# Designing a minibinder for a Proteus DinI-like protein

The target is a DinI-like family protein from Proteus.

Target sequence: MIHIKLFFDKAIQKNTHPDMFNALKKEVKKKLSPSYSELEVSALWGSQTKLIIDGLKKNEKKDKITDALEEIWSDTSWMPEVESSNSDELEYFDK

Starting binder sequence: SKEELKKELKELEEEMLKEMFEKARNAPPNAEVEIKEEEEEEEDEEELKKLKIRLARIMNRIAVNKTYFNRIYKLKAKYLKKIKEEEKKEAQ

Backbone model:
Amino acid sequence: MIHIKLFFDKAIQKNTHPDMFNALKKEVKKKLSPSYSELEVSALWGSQTKLIIDGLKKNEKKDKITDALEEIWSDTSWMPEVESSNSDELEYFDK
Amino acid sequence: SKEELKKELKELEEEMLKEMFEKARNAPPNAEVEIKEEEEEEEDEEELKKLKIRLARIMNRIAVNKTYFNRIYKLKAKYLKKIKEEEKKEAQ
Repeated sequence: MIHIKLFFDKAIQKNTHPDMFNALKKEVKKKLSPSYSELEVSALWGSQTKLIIDGLKKNEKKDKITDALEEIWSDTSWMPEVESSNSDELEYFDK
Repeated sequence: SKEELKKELKELEEEMLKEMFEKARNAPPNAEVEIKEEEEEEEDEEELKKLKIRLARIMNRIAVNKTYFNRIYKLKAKYLKKIKEEEKKEAQ
């Protein structure tokens, strides 16, 4: 079983949309599940920005993980959408 | 007008997205990367180092995009609220 753990520095916590980690986790799973039969993905706060790839088998290629993460930063369509009905909550969240 | 607000939002969003990608592209590769294989390593150490540096840079790029996106998100929310208010005025 491959575990991909994405840790993000807590210093940016107040600047992150509340659904961002779930969206990121889902997008990583979506891009990688065709390549790896058993896959677990976590997106968490940590003391520093860190990537852990655990449980990779000797003959498994790392290129698919690299390609998926490259697509994720270069195409932001997976990020949470803004809904007009929630605009007041977003202004409160800004504080 | 509603049309002016939509045009203004589109232009601002495009400008902010360009700024976001520029900052992400220039992100340093200072993220930590661990690759834990189930079996022994007899991999090319130079290839593994190159991969870790690339992954570290990509991770920081994702982190920059994630942080910067919150600013874009708030801008869109502000404009969508204004557009909705303008639509109500035009329907009267």

Every structure and outcome here is a computed prediction, with no lab measurement behind it.

## Candidate 1: R61W

If we built the R61W variant, would it bind better than the starting design?

Prediction: Probably not; it would fall far short. Arg61, in the binder's second helix, rests against target Trp73. With tryptophan there, no reliable bound structure emerges. The rigid ring may fit poorly, but there are no trustworthy contacts to check.

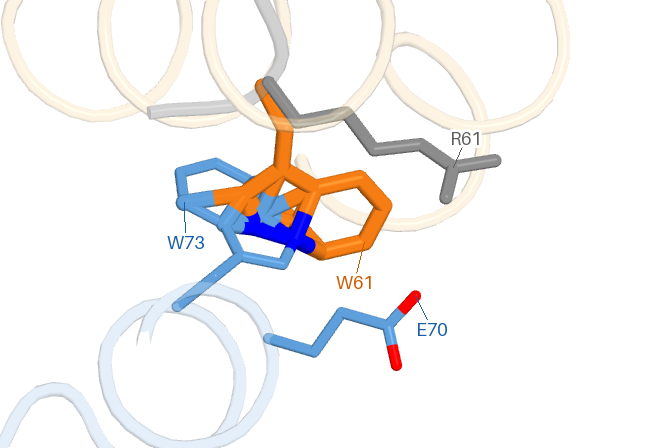
R61W near target Glu70 and Trp73, with the old side chain gray, the new one orange and target residues blue. Each close-up shows one of several predicted models, with close polar atoms joined by dashes; the description keeps to bonds found in a majority of the models.

## Candidate 2: E40P

What is the verdict on E40P?

Prediction: Favorable; binding goes up. Neither glutamate nor proline makes a lasting target contact from this binder loop, so contacts don't explain the gain. Proline might help by stiffening the loop. E40P joins the best design so far.

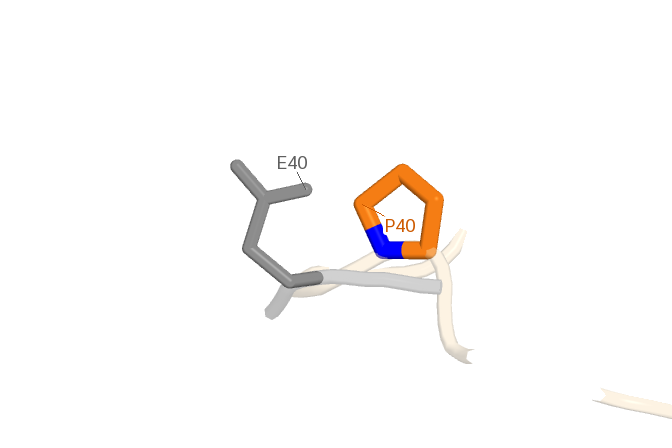
E40P, with no target residue close enough to draw.

## Candidate 3: K66F

Does K66F favor or disfavor binding?

Prediction: It strongly favors binding. Lys66, in the binder's second helix, lies against target Phe8, Thr16, Met20 and Phe21 and hydrogen-bonds to Gln13 and Thr16. Phenylalanine gives up those bonds, keeps the packing and adds target Ile12 and Met79.

Nearby, binder Thr67 picks up target Ile12, while binder Ile62 loses target Leu24 and Leu69. This largely hydrophobic pocket probably suits an aromatic ring better than a charge. We keep K66F.

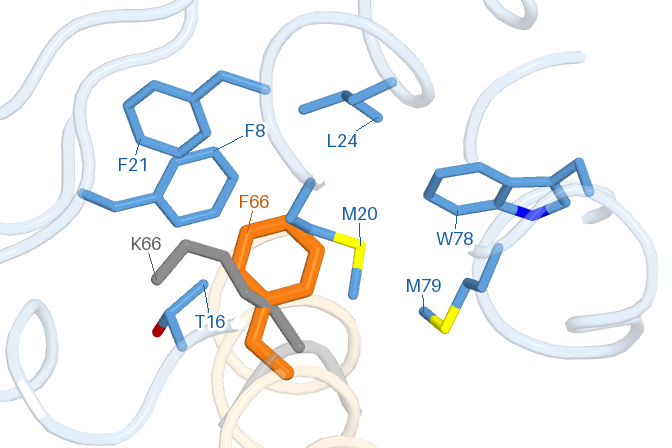
K66F among target Phe8, Thr16, Met20, Phe21, Leu24, Trp78 and Met79.

## Candidate 4: F69Q

True or false: would F69Q cost the binder some binding?

Prediction: True, binding is lost. Phe69, in the binder's second helix, covers target Met20, Met79 and Pro80. Glutamine hydrogen-bonds to target Thr76 but keeps only Met79 from that patch, and binder Tyr73 loses its hydrogen bond to target His17 and its contact with Pro80. The new polar bond apparently cannot replace the hydrophobic cover.

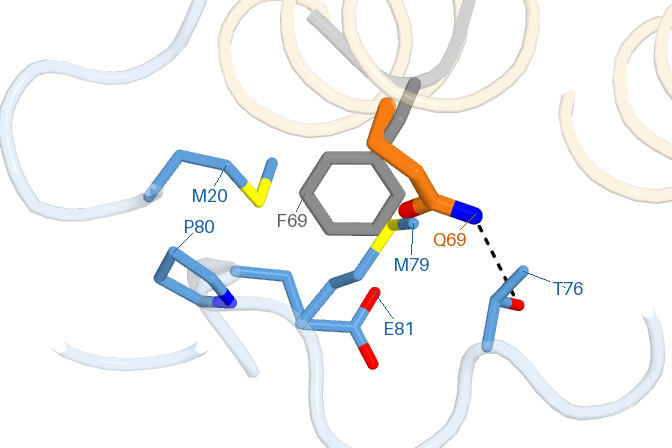
F69Q near target Met20, Thr76, Met79, Pro80 and Glu81.

## Candidate 5: E15A

Would an E15A variant outdo the best design so far?

Prediction: Probably not; they'd be about even. Position 15, in the binder's first helix, has no persistent target contact as glutamate or alanine. We leave it alone.

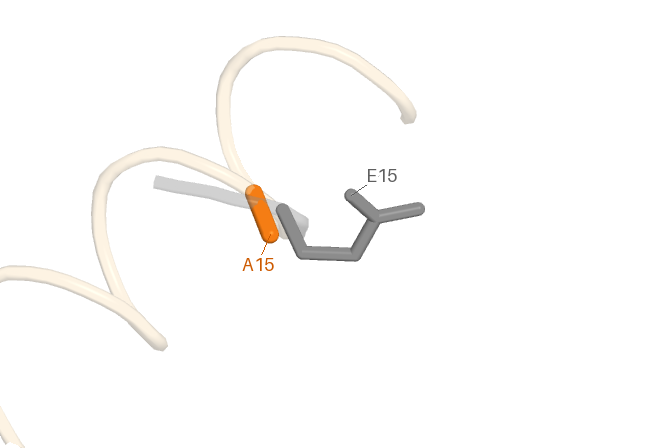
E15A, with no target residue near enough to show.

## Candidate 6: R61V

How should we rate R61V?

Prediction: Very unfavorable; binding drops sharply. Valine still touches target Trp73, but binder Ala24 loses that residue, binder Phe21 loses target Thr76, and binder Glu32 drops its hydrogen bond to target Gln48. New salt bridges from binder Arg54 to target Asp67 and Glu70 don't compensate.

With both tryptophan and valine faring badly, arginine's long, flexible, charged side chain seems to matter for seating the binder around Trp73.

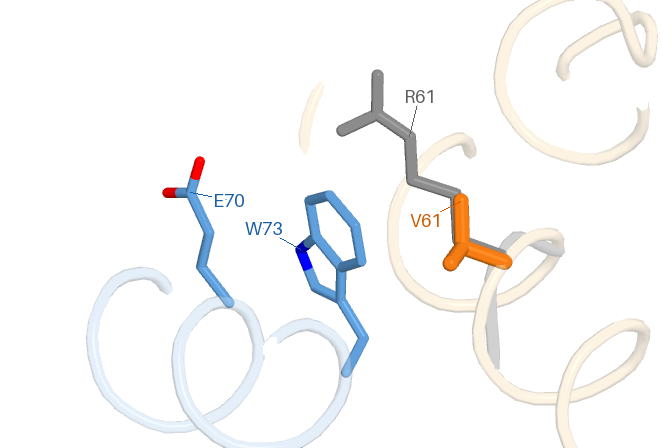
R61V beside target Glu70 and Trp73.

## Candidate 7: K36F

Does K36F help or hinder binding?

Prediction: It does neither. Lys36, in the binder's strand, touches target Asp54 and makes backbone hydrogen bonds with Ile53, Gly55 and Leu56. Phenylalanine keeps all this and adds target Ile52, while binder Glu32 gains a salt bridge to target Lys50. The backbone pairing probably matters more than the side chain, and Lys36 stays.

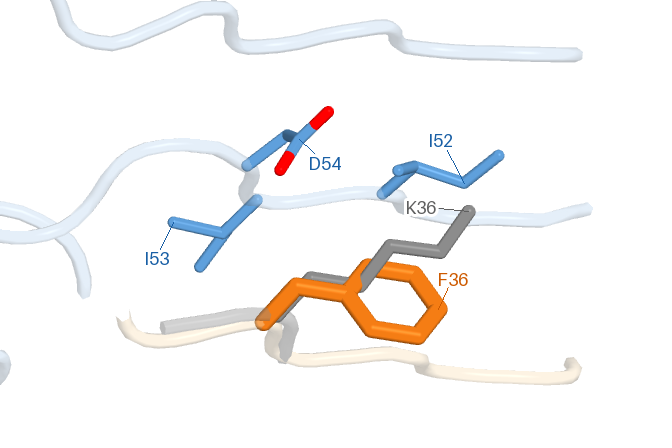
K36F beside target Ile52, Ile53 and Asp54.

## Candidate 8: D44S and T67V

True or false: would D44S with T67V weaken binding?

Prediction: False; the design gains binding. Binder loop position 44 has no stable target contact before or after. In the second helix, Val67 meets target Ile12 and Asn15, just as threonine does. Trading a hydroxyl for a methyl may suit Ile12, but the contacts are unchanged and neither swap is tested alone. Both carry forward.

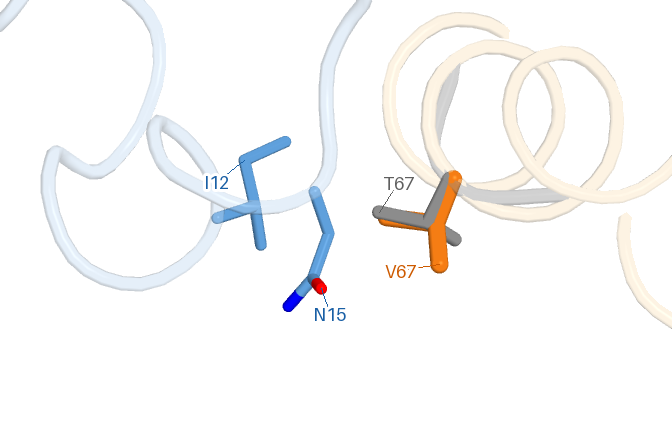
T67V against target Ile12 and Asn15.

## Candidate 9: F66W

If built, would F66W bind better than the best design so far?

Prediction: Probably not; it would trail by a wide margin. Tryptophan keeps target Phe8, Thr16, Met20 and Phe21 and reaches Leu24, Trp45 and Trp78, but loses Ile12 and Met79. The larger ring probably has to sit differently in the pocket, and its new neighbors don't amount to a better fit.

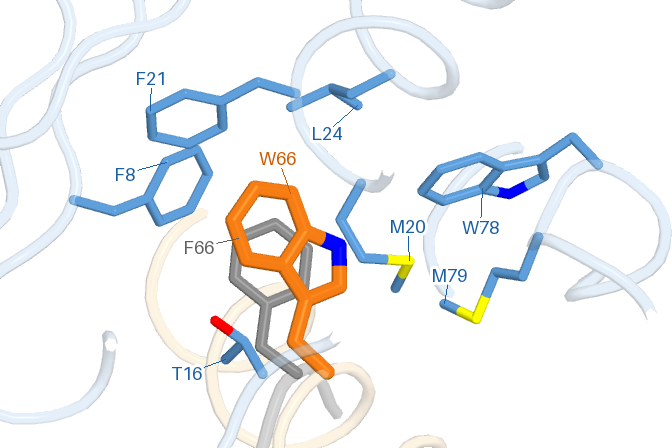
F66W among target Phe8, Thr16, Met20, Phe21, Leu24, Trp78 and Met79.

## Candidate 10: E3A

What verdict does E3A get?

Prediction: Neutral; binding is flat. Neither side chain holds on to the target from the start of the binder's first helix, so Glu3 remains.

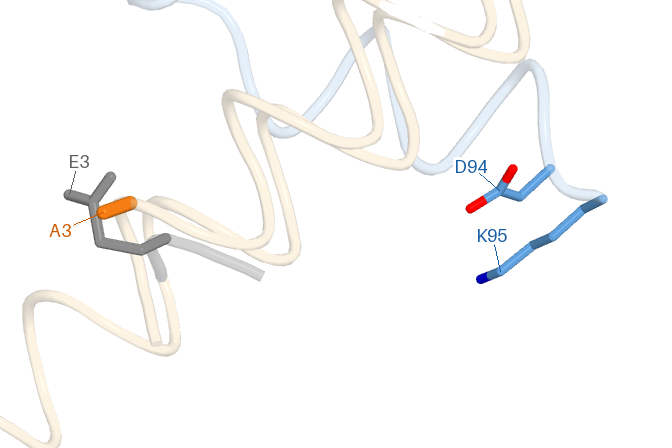
E3A with target Asp94 and Lys95.

## Candidate 11: K36A and E43L

Do K36A and E43L together favor or disfavor binding?

Prediction: They do neither. On the binder's strand, Ala36 keeps target Asp54 and the backbone bond to Ile53, but loses those to Gly55 and Leu56. In the loop, Glu43's salt bridge to target Lys62 gives way to a glancing leucine contact. These contacts at the end of the strand and beyond seem dispensable, though we adopt neither swap.

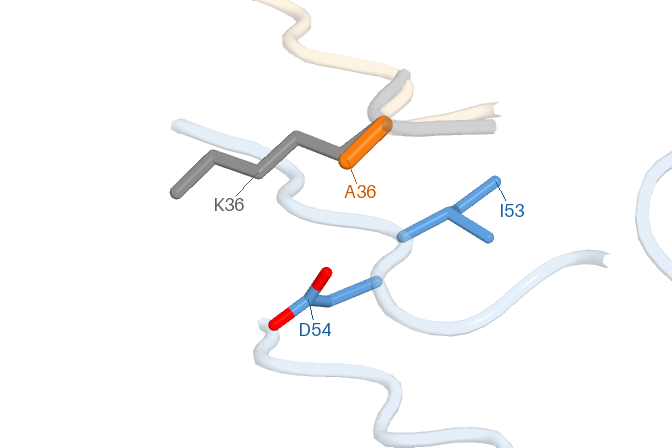
K36A beside target Ile53 and Asp54.

## Candidate 12: K36H

True or false: would K36H give up some binding?

Prediction: False; binding is retained at about the same level. Histidine preserves the strand's backbone bonds and adds a hydrogen bond to target Asp54, while binder Glu34 gains contact with target Ile52. Again the side chain seems to matter little, so we keep lysine.

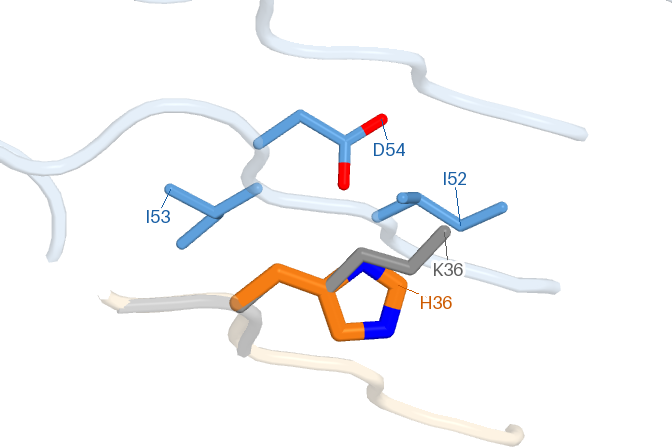
K36H beside target Ile52, Ile53 and Asp54.

## Candidate 13: I62L and F66L

Would a variant with I62L and F66L beat the best design so far?

Prediction: Probably not; it would fall short. In the binder's second helix, Leu62 keeps isoleucine's contacts with target Phe8, Ile72 and Trp73. Leu66 holds only target Phe8 and Met20, losing Ile12, Thr16, Phe21 and Met79. An underfilled pocket is the likely problem, although this pair alone cannot assign the blame.

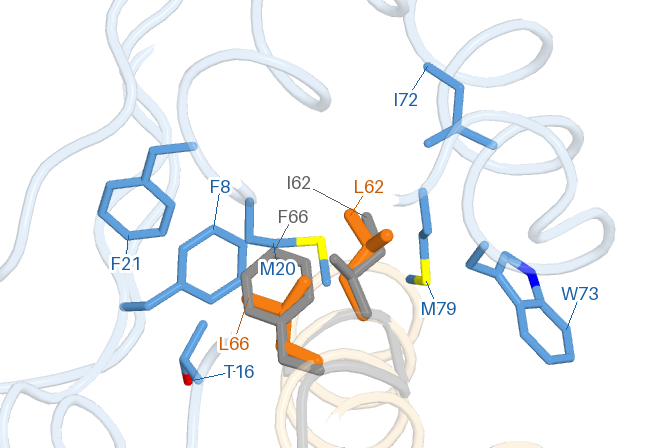
F66L and I62L among target Phe8, Thr16, Met20, Phe21, Ile72, Trp73 and Met79.

## Candidate 14: E41D and K84T

What is the verdict on E41D plus K84T?

Prediction: Neutral; binding holds level. In the binder's loop, Glu41 grazes target Lys58, whereas aspartate forms a salt bridge with target Lys62. Late in the second helix, threonine loses Lys84's faint contact with target Asn86. These peripheral changes seem to count for little, and neither is kept.

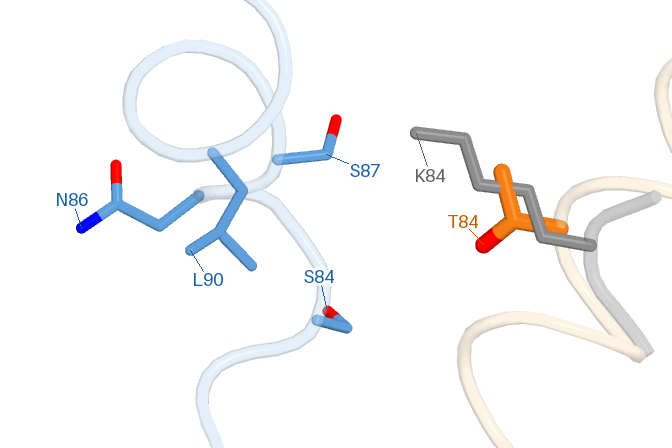
K84T near target Ser84, Asn86, Ser87 and Leu90.

## Candidate 15: R25A

Is R25A good or bad for binding?

Prediction: It is neither. From the binder's first helix, arginine and alanine both just brush target Trp73. Unlike Arg61, this arginine appears to contribute little, and it stays as it is.

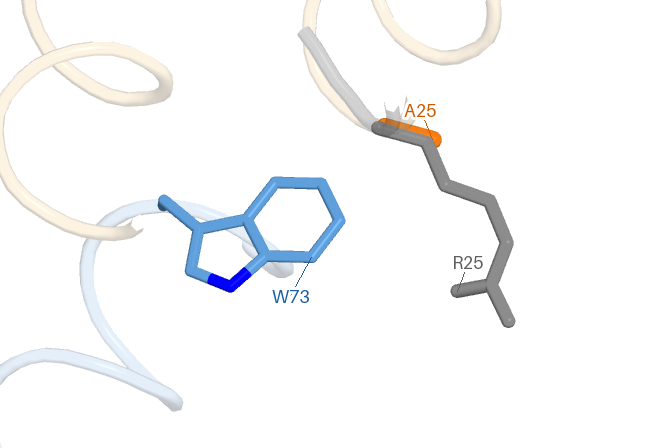
R25A near target Trp73.

## Candidate 16: E37D and E41R

True or false: would E37D with E41R reduce binding?

Prediction: False; binding is roughly unchanged. On the binder's strand, Asp37 keeps the salt bridge to target Lys62 but loses contact with target Leu56, and binder Lys36 loses its backbone bond to that residue.

In the loop, Arg41 leans on target Lys58 and hydrogen-bonds to the backbone of Lys57 and Glu60, but brings positive charge close to Lys62. Gains and losses may cancel, and we pass on both swaps.

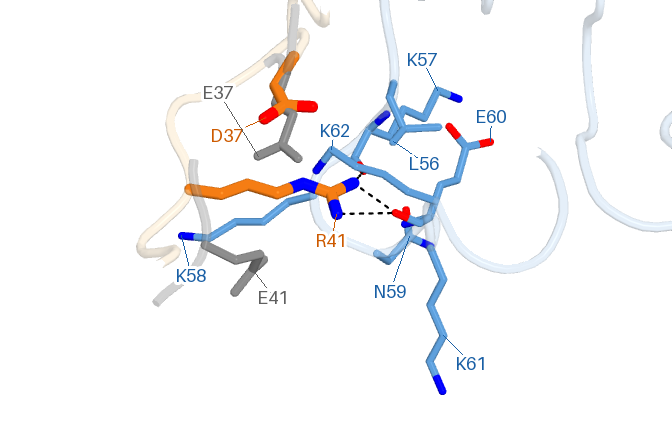
E41R and E37D near target Leu56, Lys57, Lys58, Asn59, Glu60, Lys61 and Lys62.

## Candidate 17: F66L

Would F66L alone bind better than the best design so far?

Prediction: Probably not; it would come up short. Leucine keeps target Phe8, Thr16 and Met20 but loses Ile12, Phe21 and Met79, and binder Ile58 loses target Trp73. This swap is enough to lower predicted binding without I62L, probably because leucine fills less of the pocket than phenylalanine.

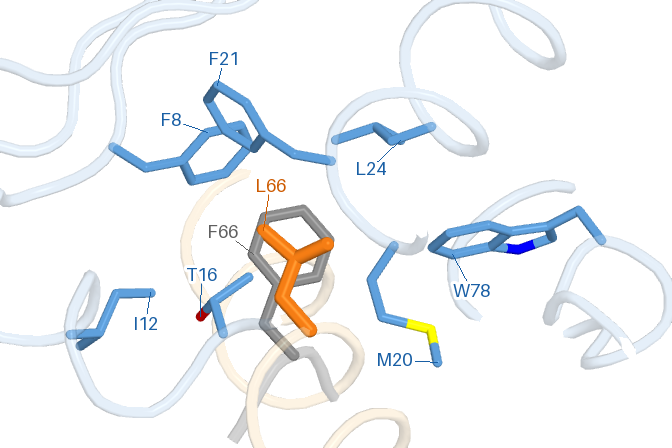
F66L among target Phe8, Ile12, Thr16, Met20, Phe21, Leu24 and Trp78.

## The final design

The best design overall is candidate 8, carrying E40P, D44S, K66F and T67V. It is predicted to bind far better than the start, with a confidently modelled interface.

Final binder sequence: SKEELKKELKELEEEMLKEMFEKARNAPPNAEVEIKEEEPEEESEEELKKLKIRLARIMNRIAVNFVYFNRIYKLKAKYLKKIKEEEKKEAQ

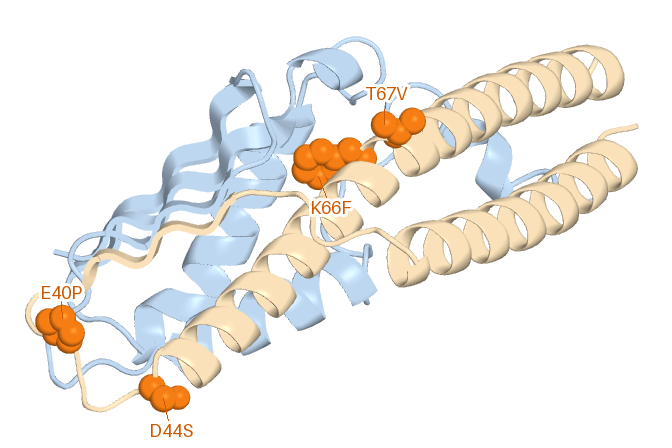
The final complex, with the target pale blue, the binder pale orange and side chains that differ from the start shown as orange spheres.

## What this target wants

The predictions favor a well-fitted hydrophobic face on the binder's second helix. Position 66 does best as phenylalanine, in the pocket around target Phe8, Met20 and Phe21. Avoid charged lysine, smaller leucine and bulkier tryptophan there. Keep Phe69 over target Met20, Met79 and Pro80 rather than polar glutamine, and Arg61 against target Trp73 rather than valine or tryptophan. Binder Leu55, Ile58, Met59 and Ile62 extend this face, though none is tested alone.

The binder's strand supplies the other main attachment, with Glu32, Glu34 and Lys36 pairing along the target's backbone from Thr49 to Leu56. Position 36 tolerates varied side chains, and acidic binder residues nearby complement target Lys50 and Lys62.

The predictions also favor proline at loop position 40 and the combination of Ser44 and Val67. Extra polar contacts around the rim bring no predicted gain in these candidates, so the fit of the hydrophobic face comes first.